A tryptophan on one of the target's helices lay among the aromatic and aliphatic side chains of the binding site, with a strand and several charged loops nearby. The target was a fatty acid synthase-like protein from Wasmannia auropunctata, possibly a single domain of it, and the binder was a 90-residue minibinder. All structures and binding outcomes described here were computed, and none was measured in an assay.

Target sequence: LDNHILAYRRYYCHKDKSYIILGGLGGFGLELTDWLIFRGARNVVLISRTGIKNGYQRMKVQLWKSYGVNVLIIKDIDVANIQDCEYLLRTAEKEGPVDAIFNLGVVLKDSVLKNQTAETFAESF

Starting binder sequence: MKRKVYMLKLKKKGRSFFEMLDIALSLLEKLSKEDPNRIVAIINEGDSLLQAAFLRKKDGTPYTKEELVKEIKEFLGDDEEFEVEEITIH

Folding the sequences together gives this model.
């Protein structure tokens, strides 16, 4: 049953849309970005506090670019700040409509903060 | 005038994050396949995966919560646990 569900419900990304990964240069973010690209994503926007800071991160980004993937790295986005969210979305939309935003860099403790994050991105459109 | 975002909370039930991501993103694509304004925030929260999205039916009208629950049950099957919360954007 589980194999049946996975086999018939595999998600494939859209090459003309953009995928935003908050915390995208962290270890899990690199794995997620690999997964998205394997599933067809060709426009990825990685949000990081510091940018690339080690050789492994640089190697992964260079590898993805060698596949023809548009990789954009943006530093210091504050998801509670609507102007930062607007900048992020406007920038990502230059590569294609935003299809998904992955929030890997924030641990949300209550429903108010979770709702605020979703509201901030929704208001930015 | 009001725009609604739906927060969908899907129980992982022992699945990995990537297994849940397949399920969650395929569900959103089924619910919003031709909506160019789909916005997804995906949050890994313990034994659940949360996603927030704009959802419109094929005819452009909004879902009711009951319609959404029905569509999600049909997609996931009766044994899957989920919650739906509606958030109004001003």

In the starting model, the binder's first helix laid Phe18, Leu21 and Leu25 against that tryptophan, Trp35. Binder Asp22 formed a salt bridge with target Arg39, and the binder's second strand paired with the target backbone at Ile101 and Asn103. Every substitution below was made in the binder.

Trial 1 changed Asp22 to Ser and Val40 to Leu, and predicted binding was greatly reduced. Asp22 had also hydrogen-bonded to the backbone of target Tyr11, while Val40 had rested on target Ala100. The variant could not be placed reliably, so its contacts were unknown, although serine lacks the charge for the original salt bridge.

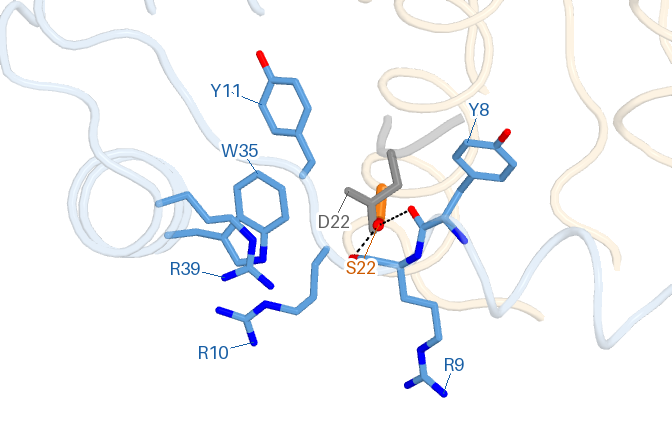
Asp22 to Ser near target Arg10, Tyr11 and Arg39, with the old side chain in gray, the new one in orange and target residues in blue. These views use one predicted model apiece and draw its polar contacts as dashes; the text counts only contacts that most of the models share.

In trial 2, Val5 to Leu with Ile39 to Arg was predicted to strengthen binding. The loop isoleucine had only grazed the target, whereas arginine formed a salt bridge with target Glu93, lay along Val98 and Phe125, and hydrogen-bonded to the Ser124 backbone. Binder Leu5 met target Ala118, and binder Val40 gained a backbone hydrogen bond to Asp99. Either substitution could have contributed, and both were kept.

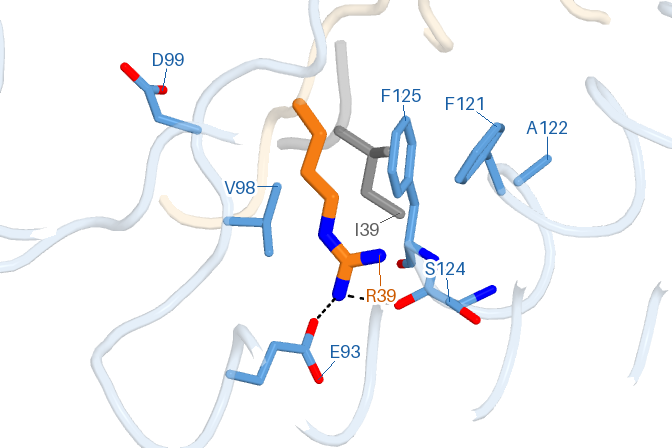
Ile39 to Arg among target Glu93, Val98, Ser124 and Phe125.

Trial 3 combined Glu29 to Leu, Pro36 to Gln, Arg39 to Leu and Asp78 to His, and came out behind the best design so far in the prediction. The pose shifted, and Leu39 touched target Ala100 in place of the arginine's partners. Leu29 moved from target Tyr11 to Arg9 and Arg10, while the other two new residues made no lasting contact.

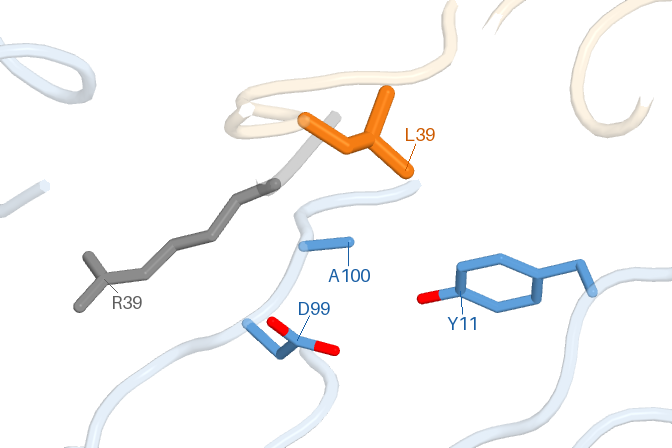
Arg39 to Leu near target Tyr11, Asp99 and Ala100, with the old binder laid onto the new pose.

With Asp22 to Gln and Phe54 to Trp in trial 4, computed binding went down sharply. Glutamine hydrogen-bonded to the backbone of target Arg9 rather than Tyr11 and made no salt bridge. Trp54 added target Phe125 to its Ala122 contact, but that extra surface may not have offset the lost charge pair.

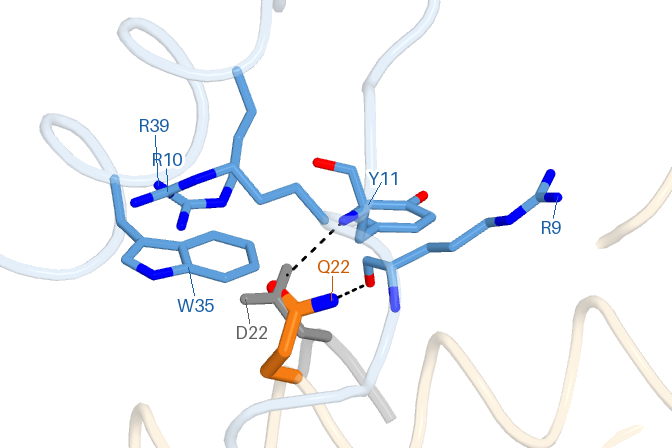
Asp22 to Gln beside target Arg9, Arg10, Tyr11 and Arg39.

Trial 5, Asp22 to Pro and Glu29 to Arg, underperformed by a wide margin in silico. Proline touched target Arg9 and Trp35 but gave up the aspartate's polar bonds, and it tends to disrupt helices. Arg29 hydrogen-bonded to target Tyr11 and His14, which left position 22 the likelier source of the loss.

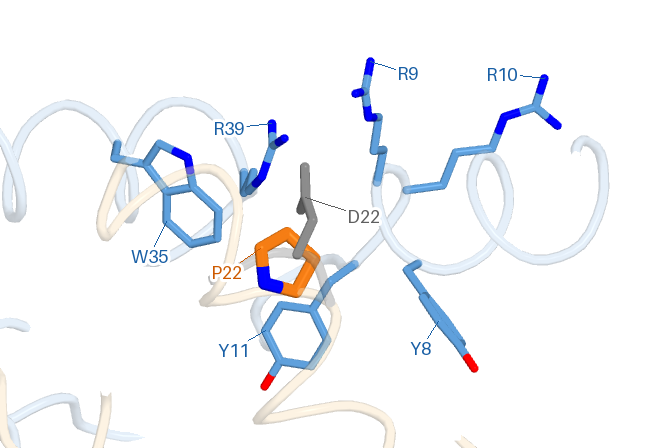
Asp22 to Pro near target Arg9, Tyr11, Trp35 and Arg39.

Leu25 to Ile and Arg39 to Ser, in trial 6, were predicted to weaken binding greatly. Ile25 still met target Tyr11, but Ser39 made only a backbone bond to Asp99 and no longer reached Glu93 or Phe125. The pose shifted, and binder Arg38 lost its salt bridge to target Asp99.

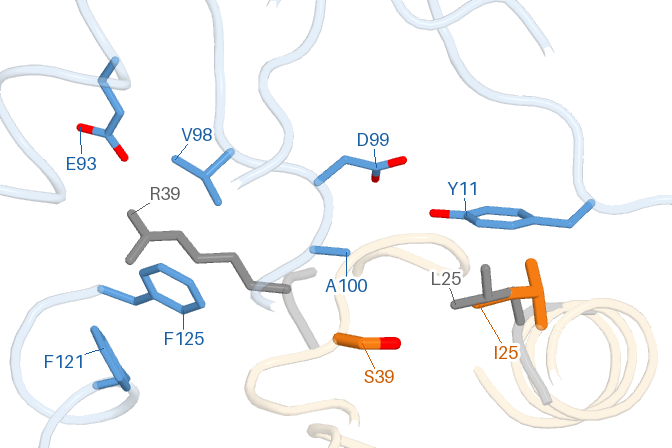
Arg39 to Ser and Leu25 to Ile, with target Tyr11, Glu93, Asp99 and Phe125.

Trial 7 introduced Leu25 to Asn, Arg38 to Ala, Asp78 to Glu and Glu80 to Asn, and fell far behind in the prediction. No dependable pose emerged. Positions 78 and 80 had contributed little contact, so the likelier causes were a polar amide facing target Tyr11 and the removal of the charge paired with target Asp99.

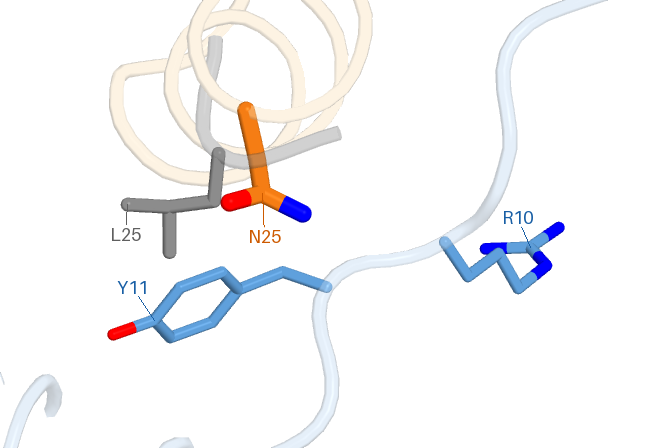
Leu25 to Asn beside target Arg10 and Tyr11.

Predicted binding was reduced in trial 8 by Leu21 to Ile and Glu29 to Leu. Ile21 retained target Trp35 and Phe102, and Leu29 kept Tyr11 and added Arg10. However, binder Asp22 lost its hold on target Arg10 and the Tyr11 backbone, suggesting that the helix sat less well against that loop.

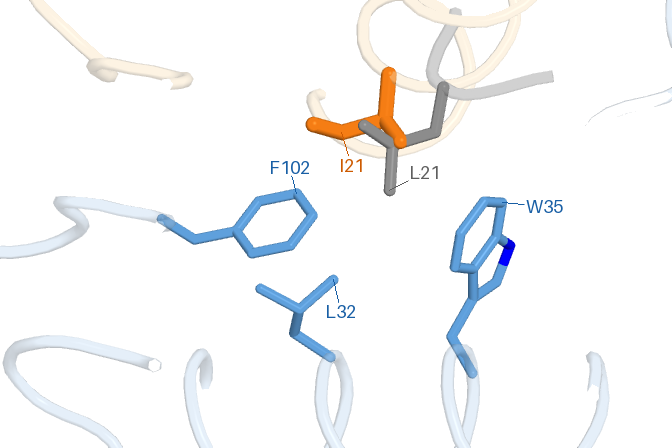
Leu21 to Ile against target Leu32, Trp35 and Phe102.

Trial 9 paired Arg39 to Tyr with Ala41 to Asn and left predicted binding essentially unchanged, so neither was kept. Tyrosine lost the salt bridge to target Glu93 but still lay against Phe125, while Asn41 brushed the surface around Phe121. The salt bridge was therefore dispensable in this combination, perhaps because the aromatic ring or new hydrogen bonds from binder Arg3 and Glu29 compensated.

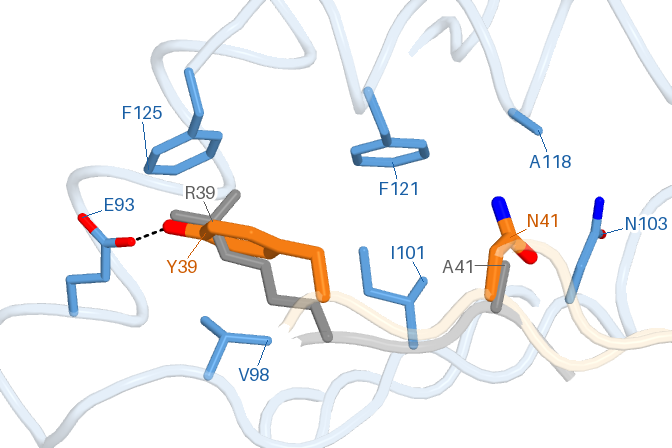
Arg39 to Tyr and Ala41 to Asn near target Glu93, Ile101, Phe121 and Phe125.

In trial 10, Ser26 to Asn and Leu28 to Tyr outperformed the best design so far in silico, and both were carried forward. Serine had by then only skimmed target Arg9 and Tyr11. Asparagine hydrogen-bonded to the backbone of target Leu6, Ala7 and Arg9, a natural role for an amide beside exposed peptide groups. Tyr28 only grazed target Asp99, while binder Glu29 and Arg38 gained hydrogen bonds to His14.

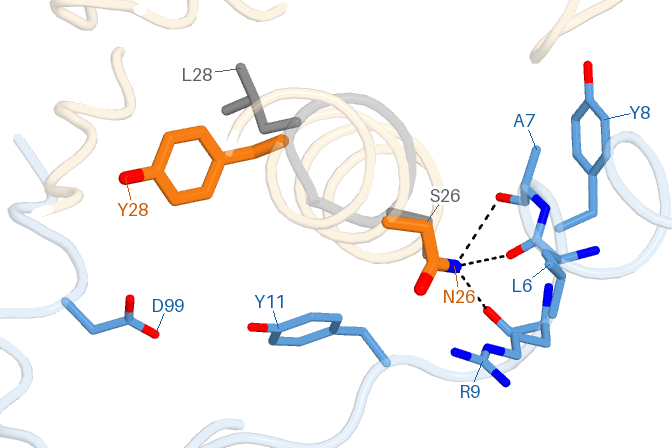
Ser26 to Asn and Leu28 to Tyr, with target Leu6, Ala7, Arg9, Tyr11 and Asp99.

Computed binding went down in trial 11, with Asn26 to Tyr and Phe75 to Thr. Tyrosine leaned on target Tyr8 and Arg9 without the amide's backbone bonds. In the binder's second helix, threonine gave up the phenylalanine's contacts with target Asn3, Leu6 and Ala7. Both substitutions plausibly loosened the grip on the target's N-terminal segment.

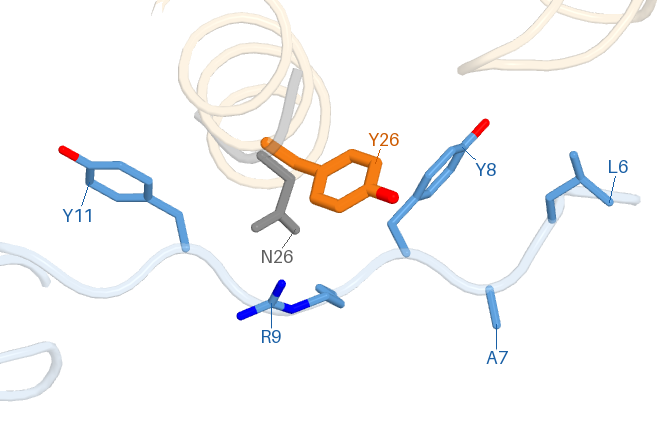
Asn26 to Tyr along target Leu6, Ala7, Tyr8 and Arg9.

Trial 12 changed Arg3 to Trp and Arg39 to Glu, which was predicted to weaken binding markedly. Trp3 lost a hydrogen bond to the backbone of target Ala122. Glu39 stayed against target Val98 but could not pair with Glu93, and its negative charge was probably unwelcome beside Asp99.

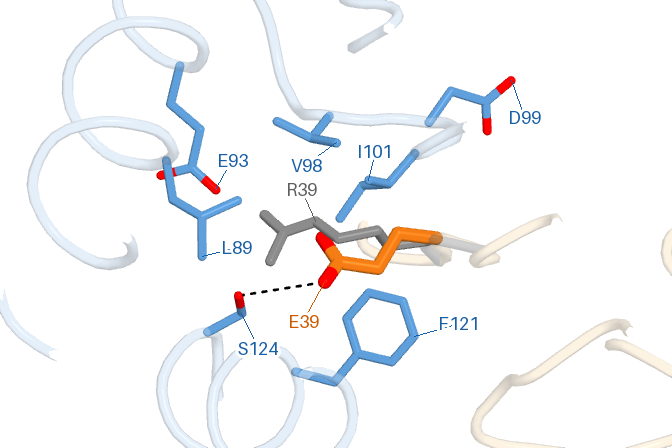
Arg39 to Glu near target Glu93, Val98, Asp99 and Phe121.

Asp22 to Tyr, Asn26 to Leu, Ile42 to Tyr and Leu50 to Trp made up trial 13, and predicted binding was severely reduced. The model found no trustworthy placement. The set removed the polar side chains facing target Arg9, Tyr11 and Arg39 and added bulk beside Phe102, but these effects could not be separated.

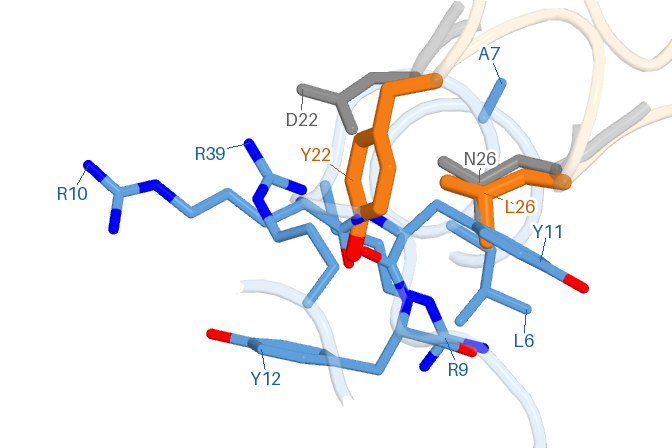
Asp22 to Tyr and Asn26 to Leu near target Arg9, Tyr11 and Arg39, with the variant laid onto the earlier design's pose.

Trial 14, Phe17 to Ile and Arg39 to Ile, came out far behind in the prediction. In the first helix, Ile17 kept target Phe28 but lost Leu104. Ile39 made backbone bonds to target Asp99 and Ile101 and touched Ala100, yet left Glu93 and Phe125 behind. Backbone pairing apparently did not make up for the side-chain contacts lost at the two positions.

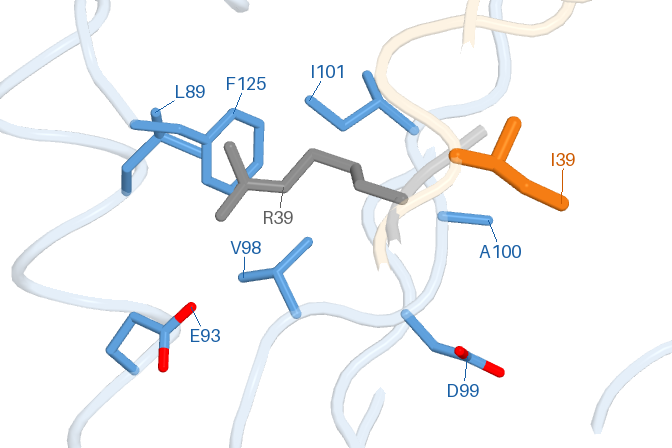
Arg39 to Ile near target Glu93, Asp99, Ala100 and Ile101.

Predicted binding was improved in trial 15 by Met20 to Val, Ala41 to Val, Gln51 to Met and His90 to Asn, all of which were kept. Of these, only Val41 made steady contact, meeting target Phe121 and Ala122 where alanine had merely grazed Ile101. Better nonpolar filling was a plausible explanation, though it was not tested alone. Binder Arg3 also exchanged its backbone bond for a salt bridge with target Glu123. Binder Asn26 lost its bonds to Leu6 and Ala7, so those were evidently not essential.

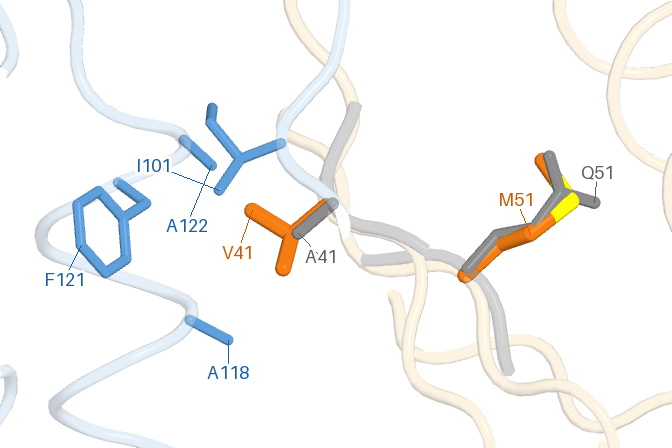
Ala41 to Val and Gln51 to Met, with target Ile101, Ala118, Phe121 and Ala122.

Trial 16 made Arg3 to Lys, Asn26 to Arg, Arg39 to Lys and Ile42 to Phe, and underperformed in silico. Lys39 preserved the salt bridge to target Glu93 but not the arginine's backbone bonds to Phe121 and Glu123, while Phe42 preserved strand pairing. Lys3 lost its salt bridge, Arg26 brought positive charge close to target Arg10, and binder Asp22 parted from target Arg39.

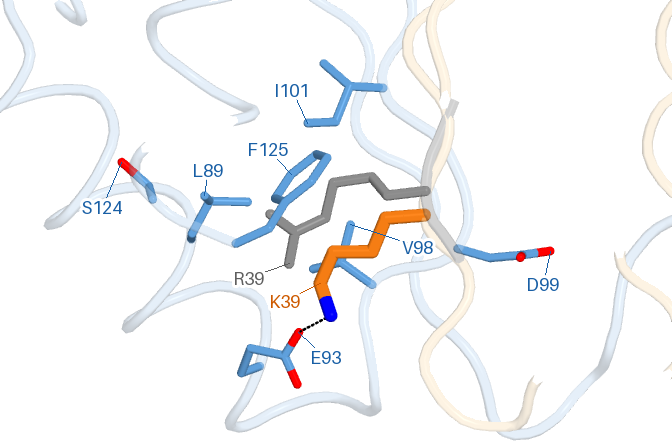
Arg39 to Lys among target Glu93, Val98, Ser124 and Phe125.

In trial 17, Ile23 to Val, Arg38 to Lys, Arg39 to Gly and Phe54 to Leu sent computed binding steeply down. Lys38 lost the arginine's links to target Tyr11, His14 and Asp99, and glycine had no side chain to reach Glu93. Leu54 kept Ala122 but lost Glu123, and binder Val41 left its nonpolar partners. A new contact between Val23 and target Tyr8 apparently offered little compensation.

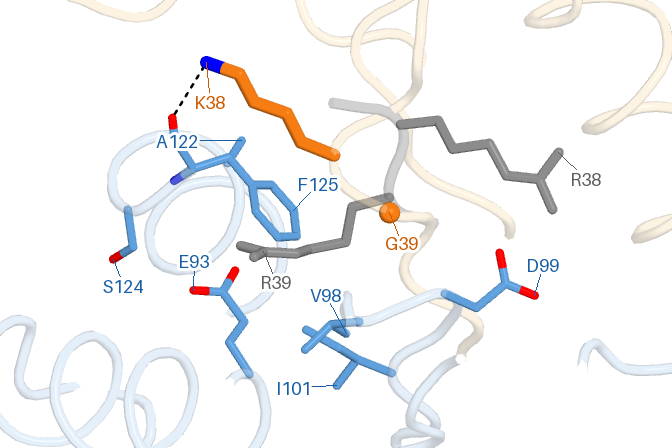
Arg39 to Gly and Arg38 to Lys near target Glu93, Val98, Asp99 and Phe125.

Trial 18 combined Phe17 to Trp, Asp22 to Asn, Ile43 to Val and Phe54 to Leu, and was predicted to weaken binding. Asn22 kept the bond to the target Tyr11 backbone and added one to Arg9, but held target Arg39 by a hydrogen bond instead of a salt bridge. Trp17 lost target Leu104, while Val43 and Leu54 kept their partners. The missing charge and the lost nonpolar contact were both possible causes.

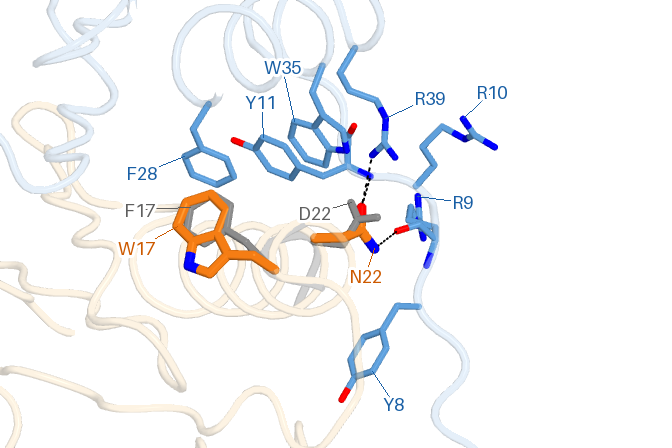
Asp22 to Asn and Phe17 to Trp, with target Arg9, Tyr11, Phe28 and Arg39.

The best design overall was that of trial 15, which also carried the substitutions from trials 2 and 10. Its predicted binding was far better than that of the starting design, and its interface was modelled with confidence.

Final binder sequence: MKRKLYMLKLKKKGRSFFEVLDIALNLYEKLSKEDPNRRVVIINEGDSLLMAAFLRKKDGTPYTKEELVKEIKEFLGDDEEFEVEEITIN

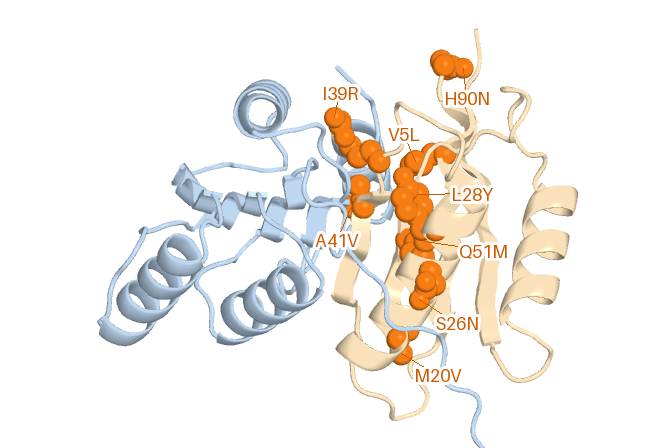
The final complex, with the target in pale blue, the binder in pale orange and the side chains that differ from the start as orange spheres.

The predictions favored a binder that covered target Phe28, Trp35 and Phe102 with the nonpolar helix residues Phe17, Phe18, Leu21 and Leu25. They also favored a strand paired with the target backbone from Asp99 to Asn103, with a compact nonpolar residue such as Val41 facing Phe121 and Ala122.

Around that core, the preferred binder residues were Asp22 opposite target Arg39, Asn26 against the Arg9 backbone, Glu29 beside Tyr11 and His14, and arginines at 3, 38 and 39 opposite Glu123, Asp99 and Glu93. At binder position 39, only tyrosine, accompanied by Asn41, matched arginine.

The predictions disfavored removing the charge at binder position 22, placing small, aliphatic or acidic residues at 39, putting bulky or positive residues at 26, and replacing the arginines with lysine. Because every trial changed several residues at once, these preferences remained inferences from combined substitutions.